# Redesigning a minibinder for an FKBP-type isomerase

How can one small protein cover hydrophobic surfaces while also satisfying the charged side chains and backbone groups around them? That is the problem posed by this site on the FKBP-type peptidyl-prolyl cis-trans isomerase from Saccharicrinis aurantiacus. A 70-residue minibinder lays two helices against the target's helical surface and neighboring strands, and extends a loop into a pocket lined with aromatic and aliphatic residues.

Target sequence: MSKTRKISPNEEAEQTMVAMQTALKAKMKALKNFAQDKLEAFEESEELEMGVRIYKESNNYGTKLPNGQTVKVSYQGYLPNGRKIDSGNIVFSIGQKDMIAGFSIGAQALQQGEEATIFIPSSAAYGKSGSGKDIKPYTTLIFDMTLKDIL

Starting binder sequence: QKLSPEEQMREAIREYAEAFSNPELKKKLEKETLKDEEEEKRGGEIPYSMLYPKGSERGRKYREEYERRQ

Predicted starting complex, target first:
């Protein structure tokens, strides 16, 4: 017999509240870890063009990808508060004008298979205008990025 | 304000890294986190792409493809 016992409305409300409190606590711990990890990475990062910064654990000595190079990049984008805004895989050309400059600058600095954290100042992203309701004026963007393929 | 791009980014990141040492900032962050979670639960607006300037041709194509997948 696998029938679940029906719980009272009060018991259900209490279980929901405890679950929400537990989820909030876990989320806040994740945000703390995110913020601390990203601050450490930022302080060890290297400066690129337009004030973009890159942190990667590898100590490789590659030349940057040439403008016009087609690449495939896997990415996860964040606001500084850890809010995830966009993720995916994208094929594009380095230096492509219809893309935020900071994203292309970061990808240009990777070797194939390399992972890095890219810190993009607003001047290389959406500037004083921001974009929509989620990207306020003067917003720093953070991307975890992997160069999947050089095509 | 005359902060360099590096200083602006550092301060933006440090604010959240330090919030957990300050009870008032931690409480503010909790409030913002709950608000963000409620917006995600409601389905919200069409997801924003961080990669393309608003109004660009590629941004338009990305939005059209996203809408087709929904």
């Amino acid at each position: 017999m696998s029938k679940t016992r029906k719980i009272s409305p009060n018991e259900e409300a209490e279980q929901t509240m405890v679950a929400m409190q537990t989820a909030l606590k876990a989320k806040m711990k994740a945000l703390k870890n995110f913020a601390q990890d990203k601050l450490e990475a930022f302080e060890e990062s290297e400066e690129l063009e337009m004030g973009v910064r890159i942190y990667k654990e590898s100590n490789n000595y590659g030349t940057k990808l040439p403008n016009g190079q087609t690449v495939k990049v896997s990415y996860q984008g964040y606001l500084p508060n850890g809010r995830k805004i966009d993720s995916g895989n994208i094929v594009f050309s380095i230096g492509q004008k219809d893309m935020i400059a900071g994203f292309s600058i970061g990808a240009q600095a990777l070797q194939q298979g390399e992972e890095a954290t890219i810190f993009i100042p607003s001047s290389a992203a959406y500037g004083k205008s921001g974009s929509g309701k989620d990207i306020k004026p003067y917003t720093t963007l953070i991307f975890d990025m992997t160069l999947k393929d050089i095509l | 304000q005359k902060l360099s791009p590096e200083e602006q980014m550092r301060e933006a990141i440090r604010e959240y890294a330090e919030a957990f040492s300050n009870p008032e900032l931690k409480k503010k962050l909790e409030k913002e986190t709950l608000k963000d979670e409620e917006e995600e639960k409601r389905g919200g607006e069409i997801p924003y792409s961080m990669l393309y300037p608003k109004g660009s041709e590629r941004g338009r194509k990305y939005r059209e493809e996203y809408e087709r997948r929904q």

Each mutant is built on the current lead, the best design so far, and is compared with it. All structures and changes in binding described here come from computation, not from experiment.

## R10Q and S49N

In the first helix, binder R10 rests against target F42 and forms a salt bridge with E43. In the loop, the backbone of binder S49 hydrogen-bonds to target Y126.

With R10Q and S49N, the mutant scores about level with the starting design, which remains the current lead. The binder shifts: Q10 meets target L39, N49 makes only glancing contact, and binder E6 loses its salt bridge to target R53. New packing near the binder's N-terminus may offset these losses.

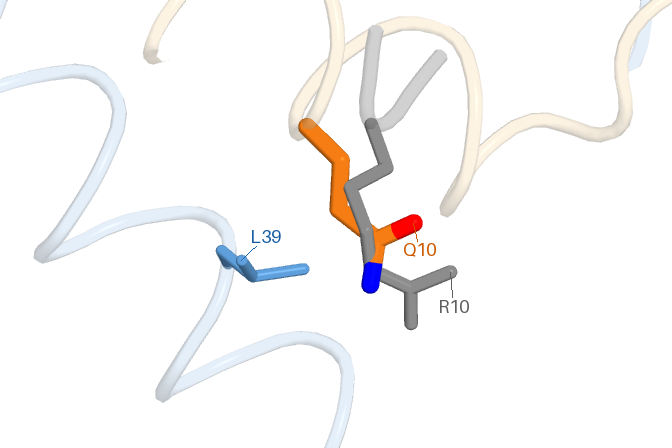
R10Q beside target L39, with the old binder laid onto the new pose; the old side chain is gray, the new one orange and the target's residues blue. Each close-up shows one of several predicted models, with close polar atoms joined by dashes; some don't hold up in repeat predictions, and the text doesn't count them.

## M9H and S56L

Binder M9 nestles among target F42, R53, F119, I120, P121 and T140, while loop residue S56 touches target D98. They become histidine and leucine, respectively.

This pair scores far below the current lead, and the binder can no longer be placed reliably. A polar ring may suit the largely nonpolar patch poorly, though leucine beside an aspartate could also contribute.

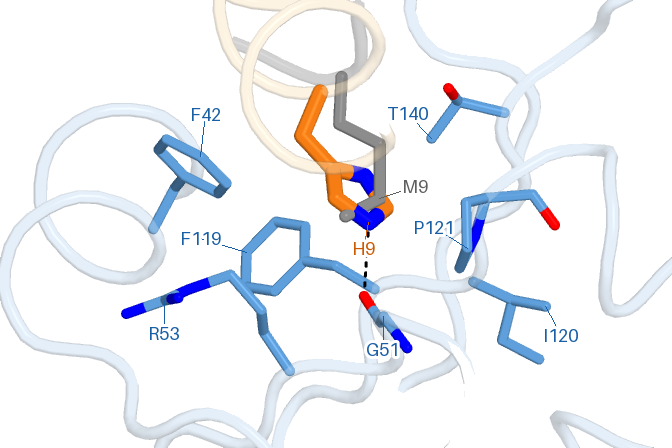
M9H among target F42, R53, F119, P121 and T140.

## F20Y and L29M

F20Y adds a hydroxyl to a first-helix ring that touches target M28, L31 and K32. L29M alters a second-helix residue lying against target M28.

The result is essentially a tie, and neither substitution is kept. Binder Y20 retains only target K32, while M29 reaches target M28 and L31, so one residue may cover what the other gives up.

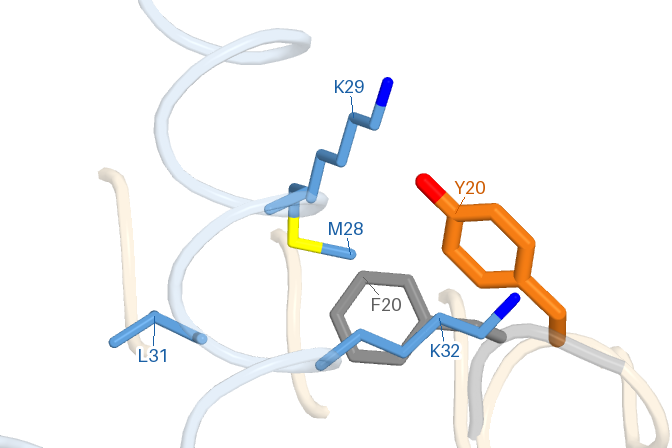
F20Y beside target M28, K29, L31 and K32.

## M9F and L51A

M9F puts an aromatic ring where methionine meets target F42 and F119. L51A shortens a loop residue that contacts target Y75, I90, F103 and F143 and pairs its backbone with that of target I100.

The mutant falls far below the current lead, with no dependable model of the complex. Alanine would probably leave the aromatic pocket underfilled, and phenylalanine may fit its own site badly.

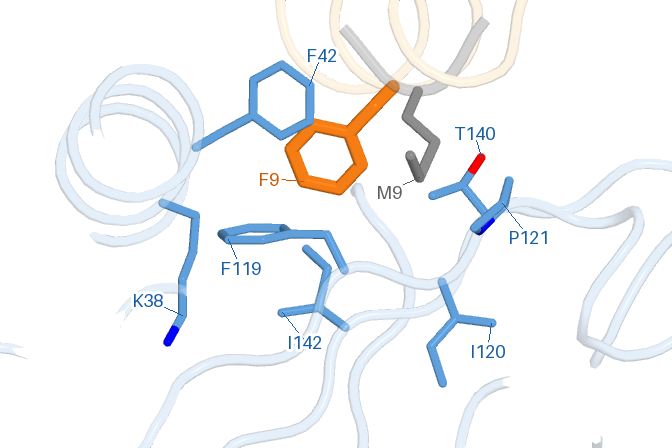
M9F with target K38, F42, F119, T140 and I142.

## I13V and D36Y

Binder I13, in the first helix, touches target K38, L39, F42, F119 and I142. Binder D36, in the second, forms a salt bridge with target R83.

Substituting valine and tyrosine leaves the score about even and the current lead in place. V13 loses target F42 and I142, and Y36 lies against target R83 without the charge pairing. The remaining packing appears sufficient.

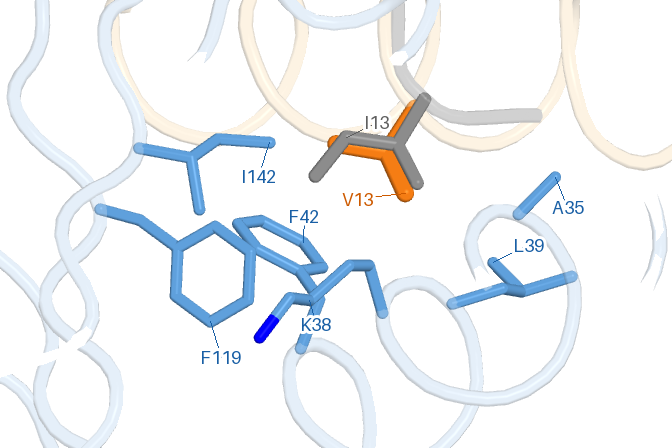
I13V among target K38, L39, F42, F119 and I142.

## E6D and I13V

The same I13V now accompanies E6D, which shortens a first-helix glutamate that leans on target F42 and R53, pairs with the latter's charge and sits near target E47.

This combination scores below the current lead. Binder D6 keeps the salt bridge but loses its packing, while V13 behaves as before. Since I13V is tolerated alongside D36Y, the shorter reach of aspartate is the likelier cause.

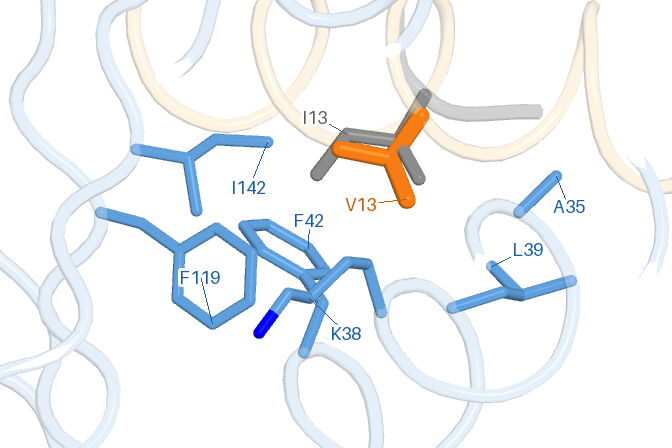
I13V with target A35, K38, L39, F42 and F119.

## M9A and F20V

Both substitutions shrink first-helix side chains: M9 from the patch around target F42 and F119, and F20 from beside target M28, L31 and K32.

The score drops far below that of the current lead, and no trustworthy bound arrangement emerges. Lost nonpolar contact is a plausible reason, but the two effects cannot be separated.

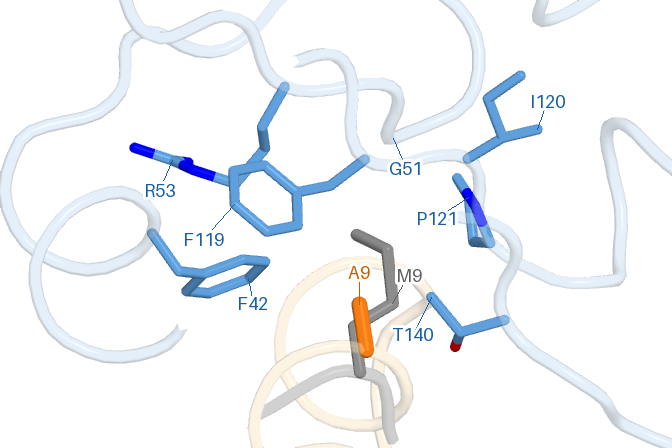
M9A among target F42, R53, F119, I120 and P121.

## P5Y and M50I

Binder P5 touches target P121 at the start of the first helix. Loop residue M50 reaches target G77, I85, D86, L141 and F143, with backbone hydrogen bonds to D86 and Y126.

Together, P5Y and M50I score far below the current lead and leave the binder's position uncertain. Isoleucine branches close to the backbone and may not fit where methionine does, although the bulky tyrosine could also be responsible.

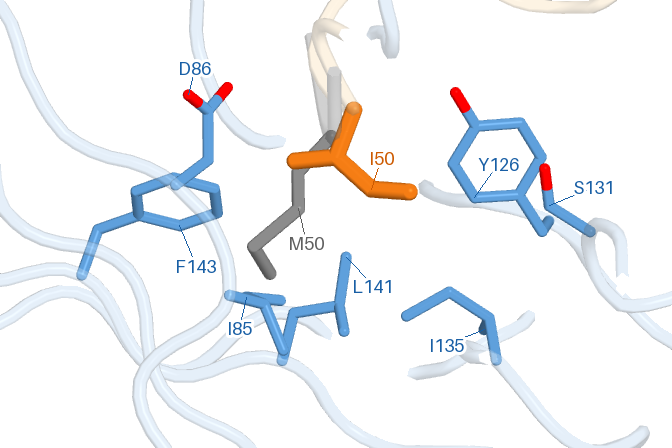
M50I with target I85, D86, Y126, L141 and F143.

## A12Q and Y48G

A12Q lengthens a first-helix residue that touches target P80. Y48G removes a loop side chain that hydrogen-bonds to target Y126 and S131 and lies against I135.

The mutant scores above the current lead and replaces it, so both substitutions carry forward. Q12 keeps target P80 and adds hydrogen bonds to the T140 side chain and the Y138 and T140 backbones. The backbone of binder G48 bonds to target Y75 and D86, and that of binder S49 also reaches D86. Glutamine's reach and glycine's flexibility may both help satisfy polar groups.

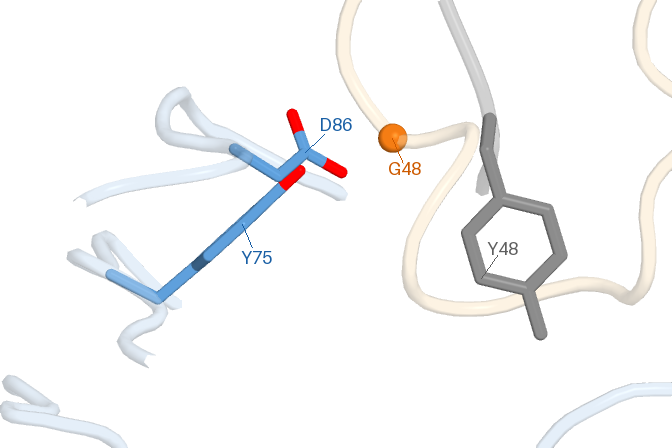
Y48G beside target Y75 and D86, with the old binder laid onto the new pose.

## M9F and Y52H

Phenylalanine again replaces binder M9 beside target F42 and F119. Y52H changes a loop residue that contacts target D98 and M99 and bonds through its backbone to Y126.

This mutant lands far below the current lead. F9 gains target I142 but loses R53, I120 and P121, and binder E6 and I13 also lose packing, suggesting that the rigid ring disturbs its neighbors. H52 trades its former contacts for a hydrogen bond to the target's D98 backbone, which may add to the cost.

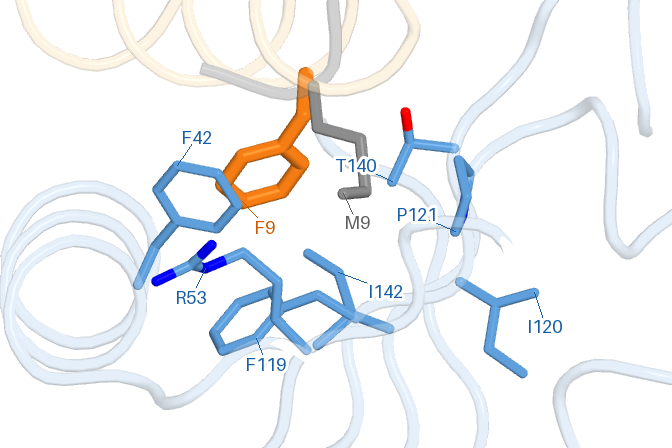
M9F among target F42, R53, F119, P121 and I142.

## A17V and P53K

Binder A17, in the first helix, touches target A35, and loop residue P53 now rests on target Y126. They become valine and lysine.

Scoring above the current lead, this mutant takes its place. V17 extends to target Q36 and L39. Binder K53 lies along target D98 and M99, hydrogen-bonds to the K97 backbone and pairs its own backbone with that of D98. Proline has no amide hydrogen to donate, so replacing it plausibly helps, as may valine's fuller packing.

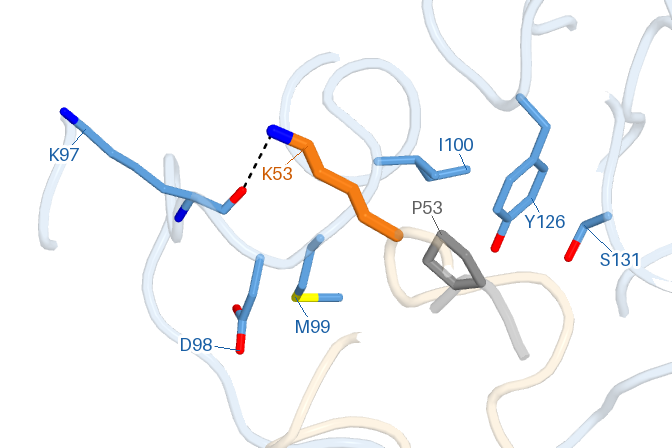
P53K with target K97, D98, M99 and Y126.

## S49R and Y52F

S49R enlarges a loop residue whose backbone bonds to target D86 and Y126. Y52F removes the hydroxyl from a ring touching target I90, D98 and M99.

The score is about the same, so the current lead stays. R49 gains a salt bridge to target D134 and a bond to the I85 backbone, and F52 preserves tyrosine's contacts. However, R49 approaches the like charge of target R83, and binder R58 loses its bridge to target D98. Gains and losses may cancel.

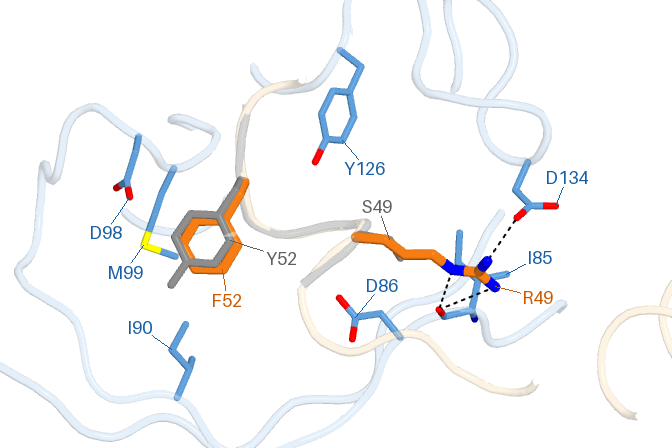
Y52F and S49R with target I85, D86, D98, M99, Y126 and D134.

## M9I and S49T

These substitutions introduce branched side chains at binder M9, in the patch around target F42 and F119, and at S49, whose backbone bonds to target D86 and Y126.

The mutant scores on a par with the current lead and is not adopted. I9 holds target F42, F119, P121 and T140, and T49 keeps the backbone bonds. An aliphatic residue of similar size seems an adequate stand-in for this methionine.

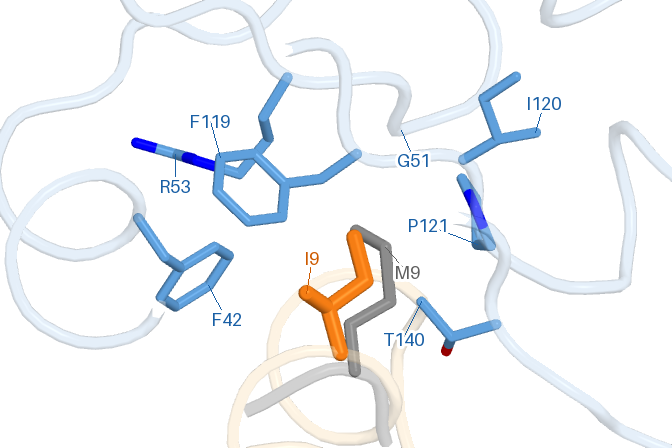
M9I among target F42, F119, P121 and T140.

## L34F and E45L

In the second helix, binder L34 touches target L24. Loop residue E45 forms a salt bridge with target K84, contacts I85 and hydrogen-bonds to S87.

L34F and E45L make little difference to the score, and both are set aside. F34 moves to target M20, while L45 lies against target K84 and I85. Nonpolar contact may compensate for the missing polar bonds.

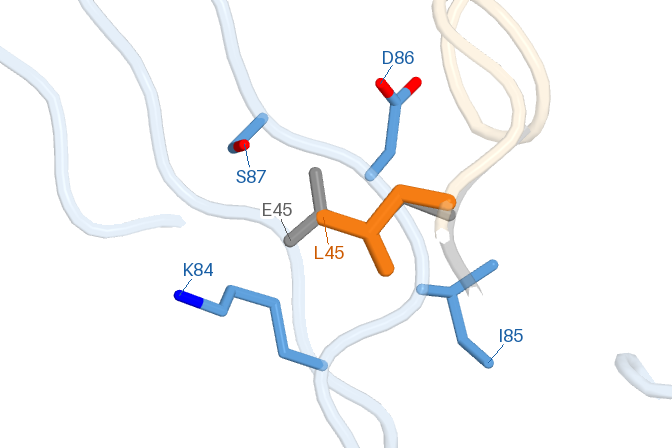
E45L beside target K84, I85, D86 and S87.

## M9R and M50V

M9R brings a charge to the position facing target F42 and F119. M50V shortens the loop methionine lodged among target G77, Y78, I85, D86, L141 and F143.

The pair scores far below the current lead, without a credible bound structure. Burying a charge and leaving a cavity are both usually costly, and either could explain the result.

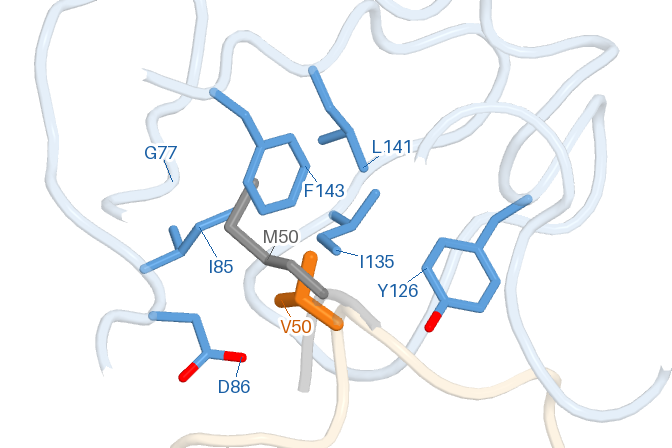
M50V with target G77, I85, D86, L141 and F143.

## M9R and R58E

Arginine again replaces binder M9 in its nonpolar patch. R58E reverses the charge of a third-helix residue that hydrogen-bonds to target Q96 and forms a salt bridge with D98.

Here too the score is far below the current lead's. R9 bonds to the backbone of target G51 but abandons F119, I120 and T140, and E58 faces the like charge of target D98. Lost packing and repulsion probably both contribute.

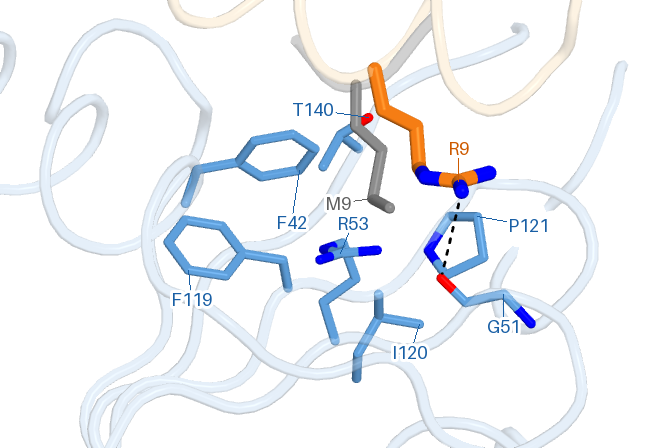
M9R among target F42, G51, F119, P121 and T140.

## E30D and K54P

Binder E30, in the second helix, lies against target M28, and loop residue K54 touches target S131. They become aspartate and proline.

This mutant comes in below the current lead. D30 only grazes target L24 and M28, and P54 shifts to target Y126. Aspartate's shorter reach and weaker helix preference may matter, as may proline's constraint on the loop.

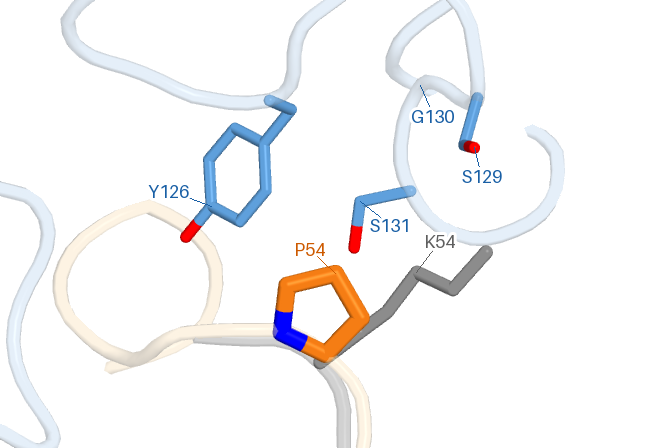
K54P beside target Y126, S129, G130 and S131.

## E40D and S49R

E40D shortens a second-helix residue that only skims target R83 and K84. S49R returns at the loop position whose backbone bonds to target D86 and Y126.

The combination scores above the current lead, and both substitutions are kept. D40 forms a salt bridge with target R83, while R49 forms one with target D134 and bonds to the I85 backbone. Charge pairing may help, but similar bridges appear in the S49R and Y52F mutant without a gain, so they are not a complete explanation.

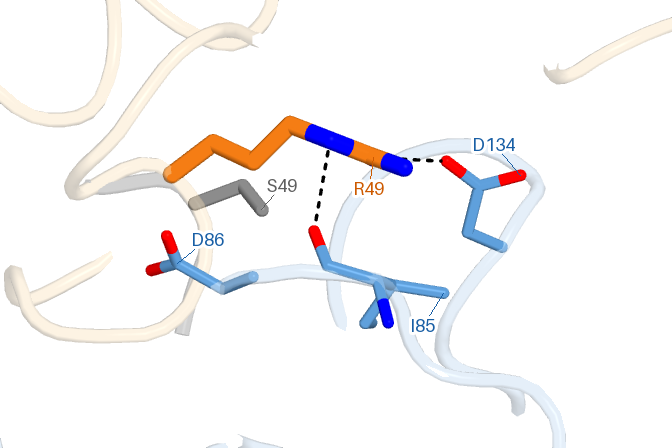
S49R with target I85, D86 and D134.

## F20S and D36G

F20S removes the first-helix ring that covers target M28, L31 and K32. D36G removes a second-helix side chain that pairs with target R83.

The mutant scores above the current lead and succeeds it. S20 hydrogen-bonds to target K32, binder Y16 takes over target M28 and L31, and G36 hardly contacts the target. Binder E39 and D40 still pair with target R83. Neighbors thus appear to cover both losses, though the contacts do not show which substitution brings the gain.

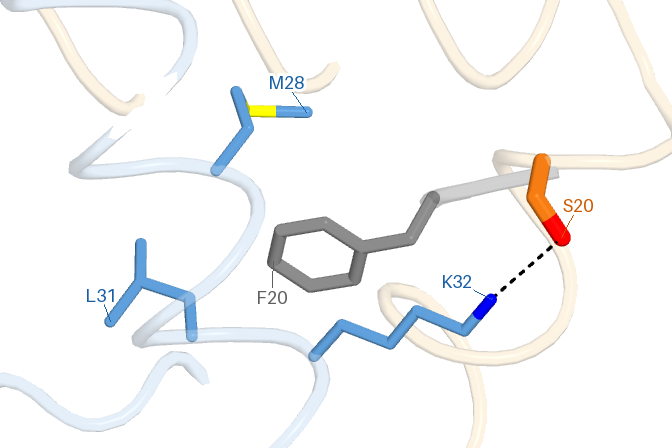
F20S beside target M28, L31 and K32.

## The resulting design

The best design carries A12Q, A17V, F20S, D36G, E40D, Y48G, S49R and P53K. It scores far above the start in predicted binding, and its interface is modelled with confidence.

Final sequence: QKLSPEEQMREQIREYVEASSNPELKKKLEKETLKGEEEDKRGGEIPGRMLYKKGSERGRKYREEYERRQ

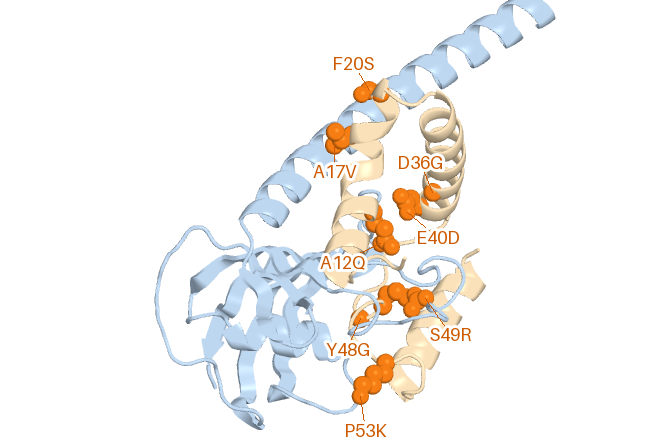
The whole final complex, with the target pale blue, the binder pale orange and side chains that differ from the start as orange spheres.

## What this target wants from a binder

The predictions favor two nonpolar anchors: binder M9 and I13 against target F42 and F119, and binder M50 and L51 in the pocket around target F143. Position 9 appears to need a medium-sized nonpolar side chain, methionine or isoleucine, while position 13 can accept valine. Methionine and leucine are the safest choices at 50 and 51.

Around these anchors, the favored designs bond to the target's backbone through binder Q12, R49 and K53, with glycine at 48 and valine at 17. Charges are complementary: binder E39 and D40 face target R83, binder R49 faces target D134, and binder R58 faces target D98. Positions 20 and 36 can be small when neighbors cover their contacts.

The predictions disfavor aromatic, charged or very small residues at binder position 9, branching at 50, truncation at 51, histidine at 52 and an acid at 58. Shorter acids at 6 and 30 and proline at 54 accompany smaller losses. Because every mutant combines two substitutions, these preferences for single positions remain inferences.